# Recognition of a bacterial transcriptional regulator by an antibody Fv

The site on this bacterial transcriptional regulator poses a problem of mixed chemistry. Its helices and adjoining loops present small nonpolar side chains and exposed backbone alongside tyrosine and lysine, each of which combines a hydrocarbon body with a polar tip. A binder must cover the nonpolar surface while satisfying the polar groups it takes away from water.

Target sequence: MKAIIEVKRRGSVFNPARKQIAEAGRGRTPDYRLSFESARTLFAELTPARLDLLNTLRGLGPSSVYALAKAAGRNYSNVHTDIARLTELGLVDRNEDDTVEVKFNAVEIRMALEQAA

Starting Fv: VH: EVQLVESGGGLVQPGGSLRLSCAASGFTISSYIIHWVRQAPGKGLEWVAYIIPKVGFTDYADSVKGRFTISADTSKNTAYLQMNSLRAEDTAVYYCSRDSITGSRDYGMDYWGQGTLVTVSS VL: DIQMTQSPSSLSASVGDRVTITCRASQAIIDLLAWYQQKPGKAPKLLIYAADRLQSGVPSRFSGSGSGTDFTLTISSLQPEDFATYYCQSVDDGFTFGQGTKVEIK

The predicted pose of the binder on its target:
């Protein structure tokens, strides 16, 4: 399962939730889709530090935010903030035992370019 | 029963080297953070280093950075502290301890070994 | 790194007394603080984690409180086995210990 992170094409309308529903209806585990209005808003949310954190958490497996901060070599409060935001974005899962994890094996960032005139 | 046993301490001259071992039983070190903490005679506790064996990440106190190396052999369930360029101020009892990766509020070193004495003296 | 300052550095008390030890962090650490007990010739023992959570097997006369920068360990009724040195530790931005508080029985 992948996380597919997209920038909306100007003038286009797309519905990532509808595509996820259609793939699930075919008996497949759908890729997670997250879209942003622009590259600016995408990289404002998905900073290099946050993307590195996803990779660290994937390697660590289900863990406390405390242990994740130690594995990332980062300040706990900052990691806690980043994990909270990544959870809101659907890129991190929080379990009932309060551990966090990444279930994706890849993150893909996609931006459709304008057609040539 | 959770147990940590340190070994490898002894007398060494300044500038020398020593390798400490921390043999774990009753748990798998790859499921934990393993720390070294030292205590000079008559003094307080000083954190030295940790390793997260599952991912191989390490970190060190500034006082030992560049001279000490923490490592682990998960097949032997054992962590190590390689101490090089030893100084008189490195004289201490060295403890290993474990810290949780998963537990929801486990911020602390819940099990400690009994320590091994390192004496750096000419 | 976060510096931890304990107060007092030593105290004398009688069996049955309420004992209070304070620990101050050089910057806010929320609840990333642990308390340890150490008896002479022994390894430290975890008493309190997450500032106010009692470790399994630790008597209920021990309690922790505080958040941010100011933390307190309380022994509600001192017992003969409680004379020891007590350490706080930040587990935020390093693993810095306070200098210790020696509790002696009068």
């Amino acid at each position: 399962m992948k996380a597919i992170i997209e920038v909306k094409r100007r003038g286009s309308v797309f519905n990532p939730a509808r595509k996820q529903i259609a793939e699930a209806g075919r008996g497949r585990t759908p890729d997670y889709r997250l879209s942003f209005e622009s590259a600016r808003t995408l990289f404002a949310e998905l900073t290099p530090a946050r993307l590195d954190l996803l990779n660290t958490l994937r390697g660590l497996g289900p863990s406390s935010v405390y242990a994740l901060a130690k594995a990332a070599g980062r300040n706990y409060s900052n990691v806690h903030t980043d994990i909270a935001r990544l959870t809101e974005l659907g890129l991190v899962d929080r379990n009932e035992d309060d551990t966090v994890e990444v279930k994706f094996n890849a993150v893909e960032i996609r931006m459709a370019l304008e057609q040539a005139a | 029963e959770v147990q940590l046993v340190e070994s490898g301490g002894g007398l060494v001259q300044p500038g020398g080297s020593l390798r400490l071992s921390c043999a774990a039983s009753g748990f798998t070190i790859s499921s934990y953070i393993i720390h070294w903490v030292r205590q000079a005679p008559g003094k307080g506790l000083e954190w030295v280093a940790y390793i997260i064996p599952k991912v191989g990440f390490t970190d060190y106190a500034d006082s030992v950075k560049g001279r000490f190396t923490i490592s682990a052999d998960t097949s032997k369930n054992t962590a190590y502290l390689q101490m090089n360029s030893l100084r008189a101020e490195d004289t201490a009892v060295y403890y290993c301890s474990r810290d949780s990766i998963t537990g929801s509020r486990d911020y602390g070193m819940d099990y400690w070994g009994q320590g091994t004495l390192v004496t750096v003296s000419s | 790194d976060i510096q931890m300052t304990q107060s007092p550095s030593s105290l004398s008390a009688s069996v049955g007394d309420r004992v209070t030890i304070t620990c101050r962090a050089s910057q806010a650490i929320i609840d990333l603080l642990a308390w340890y007990q150490q008896k002479p010739g022994k390894a430290p023992k975890l008493l309190i984690y997450a500032a106010d959570r009692l470790q399994s097997g630790v008597p209920s006369r021990f309690s922790g409180s505080g958040s941010g920068t100011d933390f307190t360990l309380t022994i509600s009724s001192l017992q003969p086995e409680d004379f020891a040195t007590y350490y706080c530790q930040s587990v935020d931005d390093g693993f810095t210990f306070g200098q210790g508080t020696k509790v002696e029985i009068k």

All structures and outcomes here are computed, and none has been verified by measurement. Residues of the binder's heavy and light chains are marked HC and LC and numbered sequentially along each chain. Each variant is compared with its parent, the best design up to that point.

## 1. HC F57L

With HC F57L, the Fv is expected to be a much weaker binder. In the parent, HC Phe57 lies against target Lys70, Ala71 and Gly73, whereas the variant cannot be placed reliably on the target. Alanine and glycine offer little relief, so a broad, flat ring probably covers this patch better than a branched side chain.

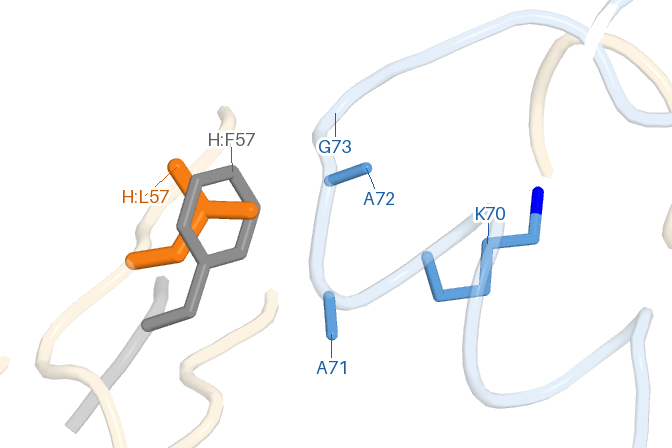
HC F57L beside target Lys70, Ala71, Ala72 and Gly73, with the old side chain in gray, the new one in orange and target residues in blue. Each close-up shows one of several predicted models, with close polar atoms joined by dashes; a bond that most other predictions lack is treated as absent in the text.

## 2. HC D99L

HC D99L is expected to give a weaker binder. HC Asp99 touches target Tyr66 and hydrogen-bonds to it. Leucine is similar in shape but cannot form that bond, which may be why the variant's binding mode is uncertain.

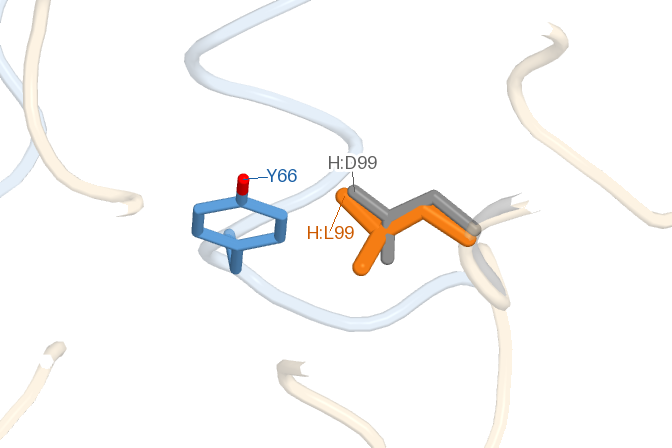
HC D99L with target Tyr66.

## 3. HC S104N + LC V91K

The variant HC S104N + LC V91K is expected to be a stronger binder, and it becomes the parent. HC Asn104 rests against target Asp98, which serine only grazed. LC Lys91 retains valine's contact with target Tyr66 and its backbone hydrogen bond to target Lys70, and adds a hydrogen bond to Tyr66.

Nearby, HC Asp106 and LC Leu32 gain contact with Tyr66 while HC Tyr107 loses it. HC Ile33 leaves Lys70, and LC Asp93 loses its hydrogen bond to target Asn75. The longer polar side chains plausibly repay these losses, but neither replacement can be credited alone.

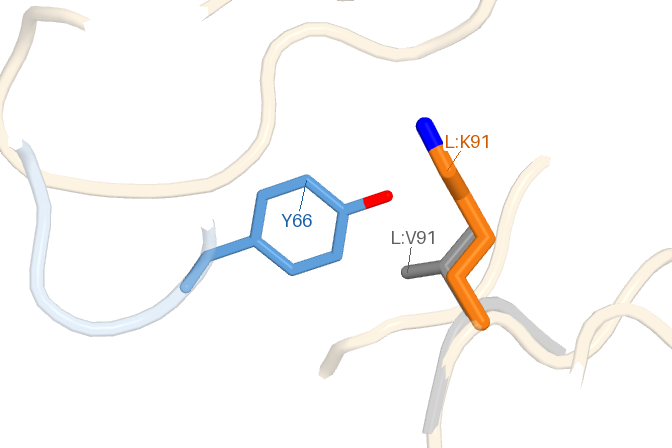
LC V91K with target Tyr66.

## 4. HC D99G + HC I101R

A much weaker binder is expected from HC D99G + HC I101R, and no dependable complex emerges. Glycine removes the carboxylate that bonds to target Tyr66. Arginine brings bulk and charge to the place where HC Ile101 fits against target Leu60, Ser63 and Ala67, its backbone hydrogen-bonded to target Ser64. Either change could be responsible.

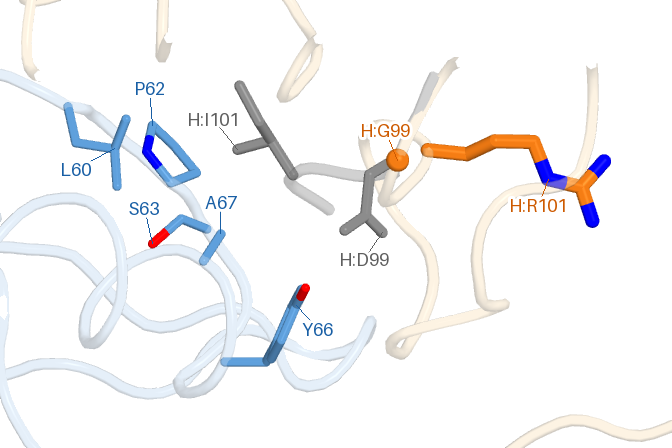
HC D99G + HC I101R overlaid on the parent's pose, with target Leu60, Pro62, Ser63, Tyr66 and Ala67.

## 5. HC F57L + HC R105I

Combining HC F57L + HC R105I is expected to yield a much weaker binder. HC Arg105 only brushes target Ser64 in the parent, and the variant's position on the target is unresolved. Losing the ring at HC 57 was costly on its own and could account for this result, so little is learned about HC 105.

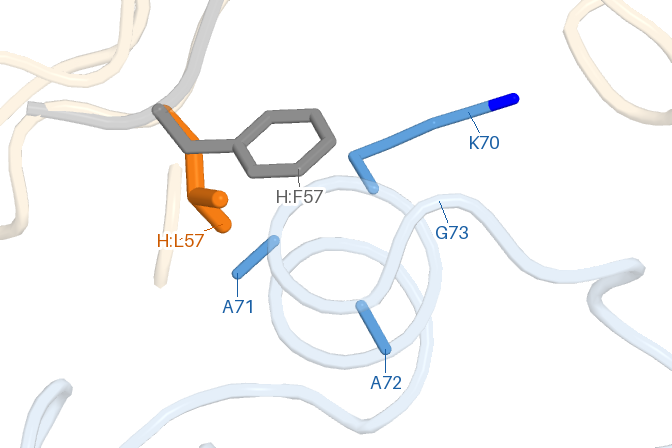
HC F57L overlaid on the parent's pose, with target Lys70, Ala71, Ala72 and Gly73.

## 6. HC Y50R + HC G103A

For HC Y50R + HC G103A, the expectation is a much weaker binder, with no trustworthy binding geometry. HC Tyr50 lies along target Lys70 and hydrogen-bonds to its backbone, and arginine would put a positive charge beside that lysine. HC Gly103 skims target Ser64 and Asp97 to Thr99, where an added methyl group might strain the binder's loop. The two effects cannot be separated.

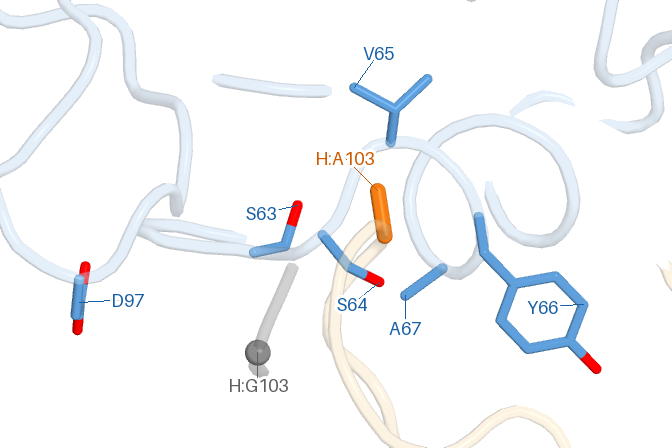
HC G103A overlaid on the parent's pose, with target Ser63 to Ala67 and Asp97.

## 7. HC Y50T + HC T102Q

HC Y50T + HC T102Q is expected to be a much weaker binder, and its placement is unclear. Threonine keeps a hydroxyl at HC 50 but is probably too short to reach the backbone of target Lys70. HC Thr102 has only glancing contact with target Pro62, Ser64 and Thr99. The lost tyrosine is the likelier cause, although glutamine may contribute.

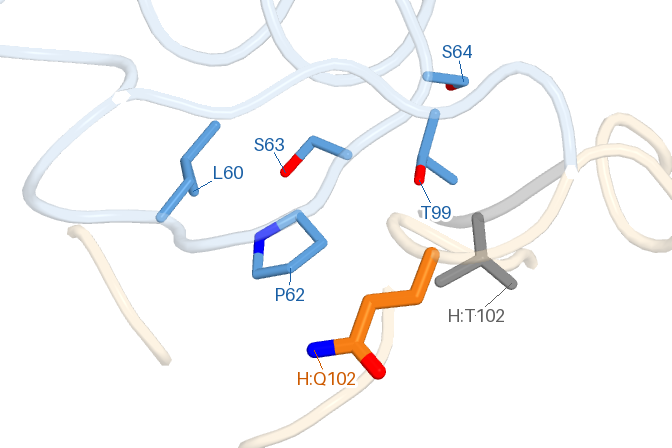
HC T102Q with target Leu60, Pro62, Ser63, Ser64 and Thr99.

## 8. LC F95L

LC F95L is expected to make the Fv a stronger binder and is carried forward. LC Phe95 touches both target Tyr66 and Lys70, whereas leucine touches only the lysine. HC Ile33 returns to Lys70 and HC Tyr107 to Tyr66, while HC Asp106 withdraws from Tyr66. The smaller side chain may let its neighbors settle more comfortably around these target residues.

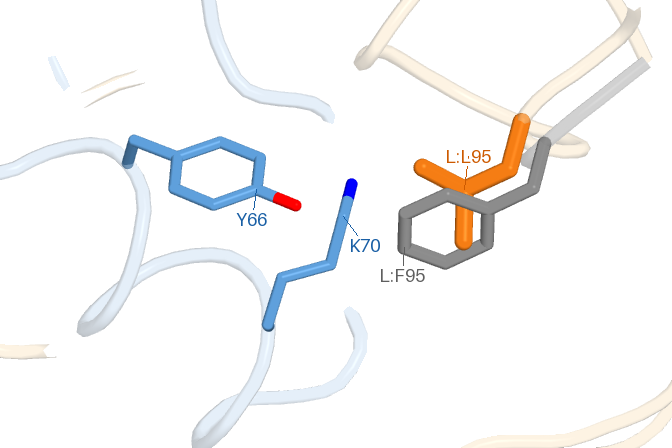
LC F95L with target Tyr66 and Lys70.

## 9. HC G103L

With HC G103L, a weaker binder is expected. Glycine's faint contact with target Thr99 gives way to an equally faint one with target Ser64, so the contacts do not explain the decline. The loop may favor glycine's conformational freedom.

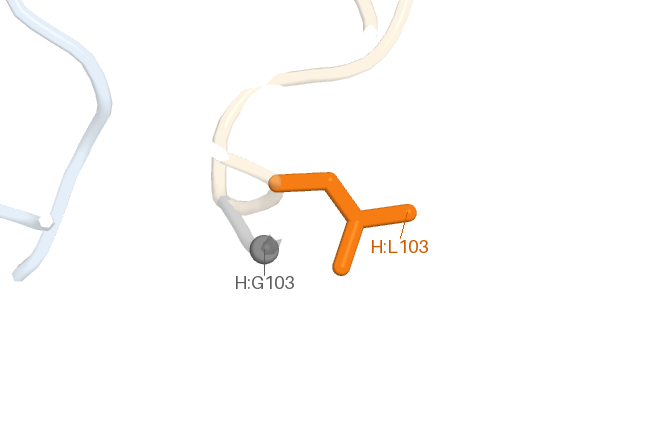
Close-up of HC G103L, with no target residue near enough to be drawn.

## 10. LC L95E

LC L95E is expected to be about as strong a binder as the parent, which is retained. Glutamate keeps leucine's contact with target Lys70, forms a salt bridge with it, and touches and hydrogen-bonds to target Tyr66. LC Ile30 reaches target His80 and LC Asp92 makes a backbone hydrogen bond with target Tyr76, but LC Lys91 loses its backbone bond to Lys70. That loss and the cost of stripping water from a carboxylate may cancel the gains.

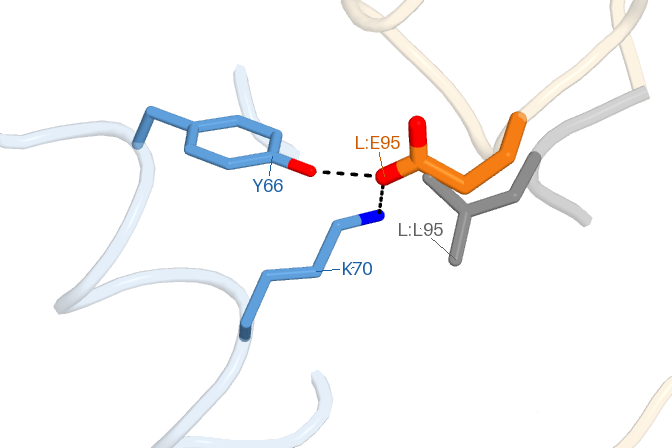
LC L95E with target Tyr66 and Lys70.

## 11. HC K54L

The replacement HC K54L is expected to produce a much weaker binder. HC Lys54 lies against target Leu60 and hydrogen-bonds to its backbone. Leucine supplies hydrocarbon but no side-chain donor, and the complex becomes poorly defined, suggesting that the polar tip matters even beside a nonpolar target residue.

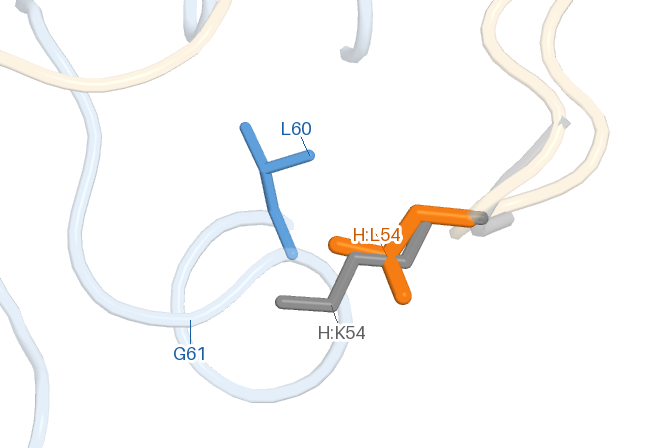
HC K54L overlaid on the parent's pose, with target Leu60 and Gly61.

## 12. HC Y107G + LC I30Y

HC Y107G + LC I30Y is expected to leave binding strength essentially unchanged, so the parent stays. Glycine gives up the contact of HC Tyr107 with target Tyr66. LC Tyr30 covers target Tyr76, as isoleucine did, and extends to target Ser77 and His80. A loss and a gain may offset each other, or both may be minor.

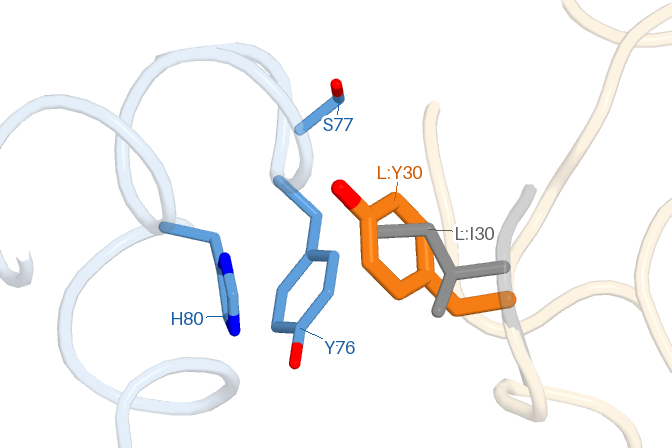
LC I30Y with target Tyr76, Ser77 and His80.

## 13. HC D99S

From HC D99S, a much weaker binder is expected, with no reliable arrangement on the target. Serine can form hydrogen bonds, but it is shorter than aspartate and uncharged. Polarity alone appears insufficient to hold target Tyr66.

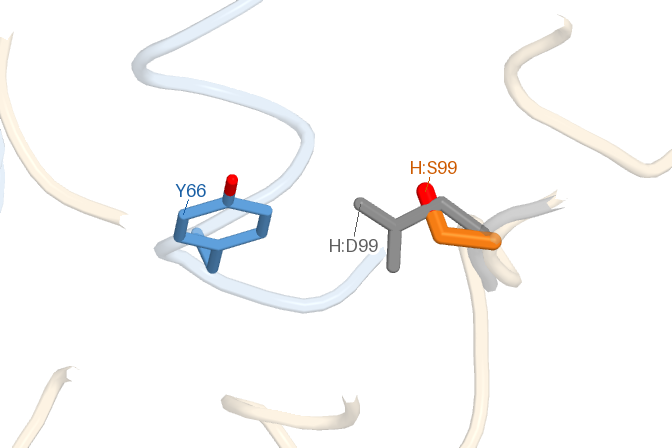
HC D99S with target Tyr66.

## 14. HC D99E

HC D99E is expected to be a stronger binder and is kept. Glutamate preserves aspartate's contact and hydrogen bond with target Tyr66, while LC Lys91 loses its own hydrogen bond to that residue. No new contact explains the gain, though the extra methylene may position the carboxylate better. The leucine, serine and glutamate variants together suggest a preference for an acid here.

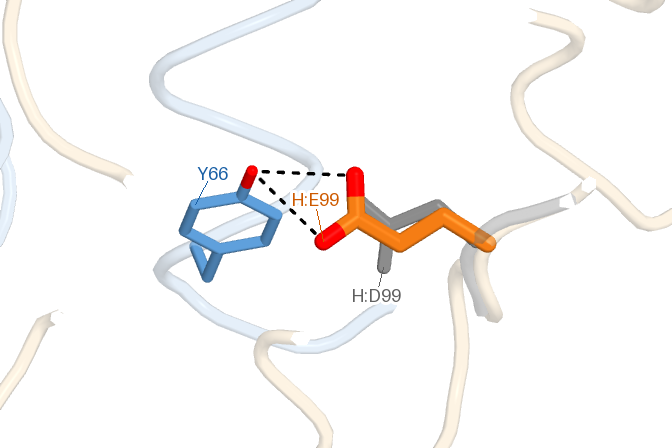
HC D99E with target Tyr66.

## What the target asks of a binder

The best design carries HC D99E + HC S104N + LC V91K + LC F95L. It is expected to be a much stronger binder than the starting Fv, and its interface is modelled with confidence.

Final Fv: VH: EVQLVESGGGLVQPGGSLRLSCAASGFTISSYIIHWVRQAPGKGLEWVAYIIPKVGFTDYADSVKGRFTISADTSKNTAYLQMNSLRAEDTAVYYCSRESITGNRDYGMDYWGQGTLVTVSS VL: DIQMTQSPSSLSASVGDRVTITCRASQAIIDLLAWYQQKPGKAPKLLIYAADRLQSGVPSRFSGSGSGTDFTLTISSLQPEDFATYYCQSKDDGLTFGQGTKVEIK

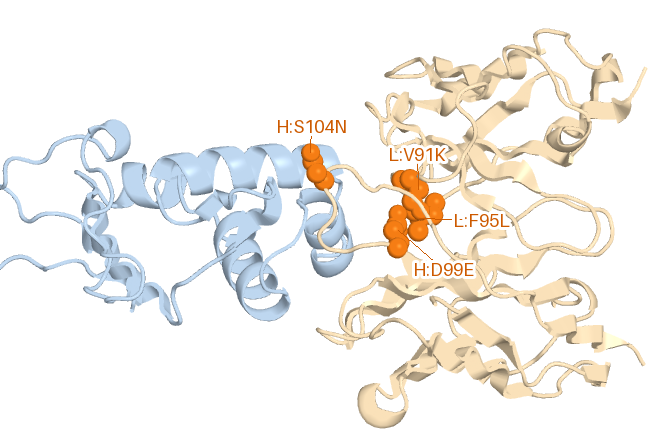
The final complex, with the target in pale blue, the binder in pale orange and the side chains that differ from the start as orange spheres.

The predictions center the interface on target Tyr66 and Lys70. They favor a carboxylate at HC 99, preferably glutamate, to bond with Tyr66. Around Lys70 they favor leucine over phenylalanine at LC 95, with glutamate comparable, and a flat ring at HC 57 to cover the adjoining Ala71 to Gly73. LC Lys91 and HC Asn104 are favored as a pair.

The target's backbone calls for hydrogen-bonding partners: HC Lys54 at Leu60 and, on the evidence of paired replacements only, HC Tyr50 at Lys70 and the backbone of HC Ile101 at Ser64. The predictions argue against leucine at HC 54, 57, 99 or 103 and against serine at HC 99. They also show that an added salt bridge or a wider contact patch need not make a stronger binder.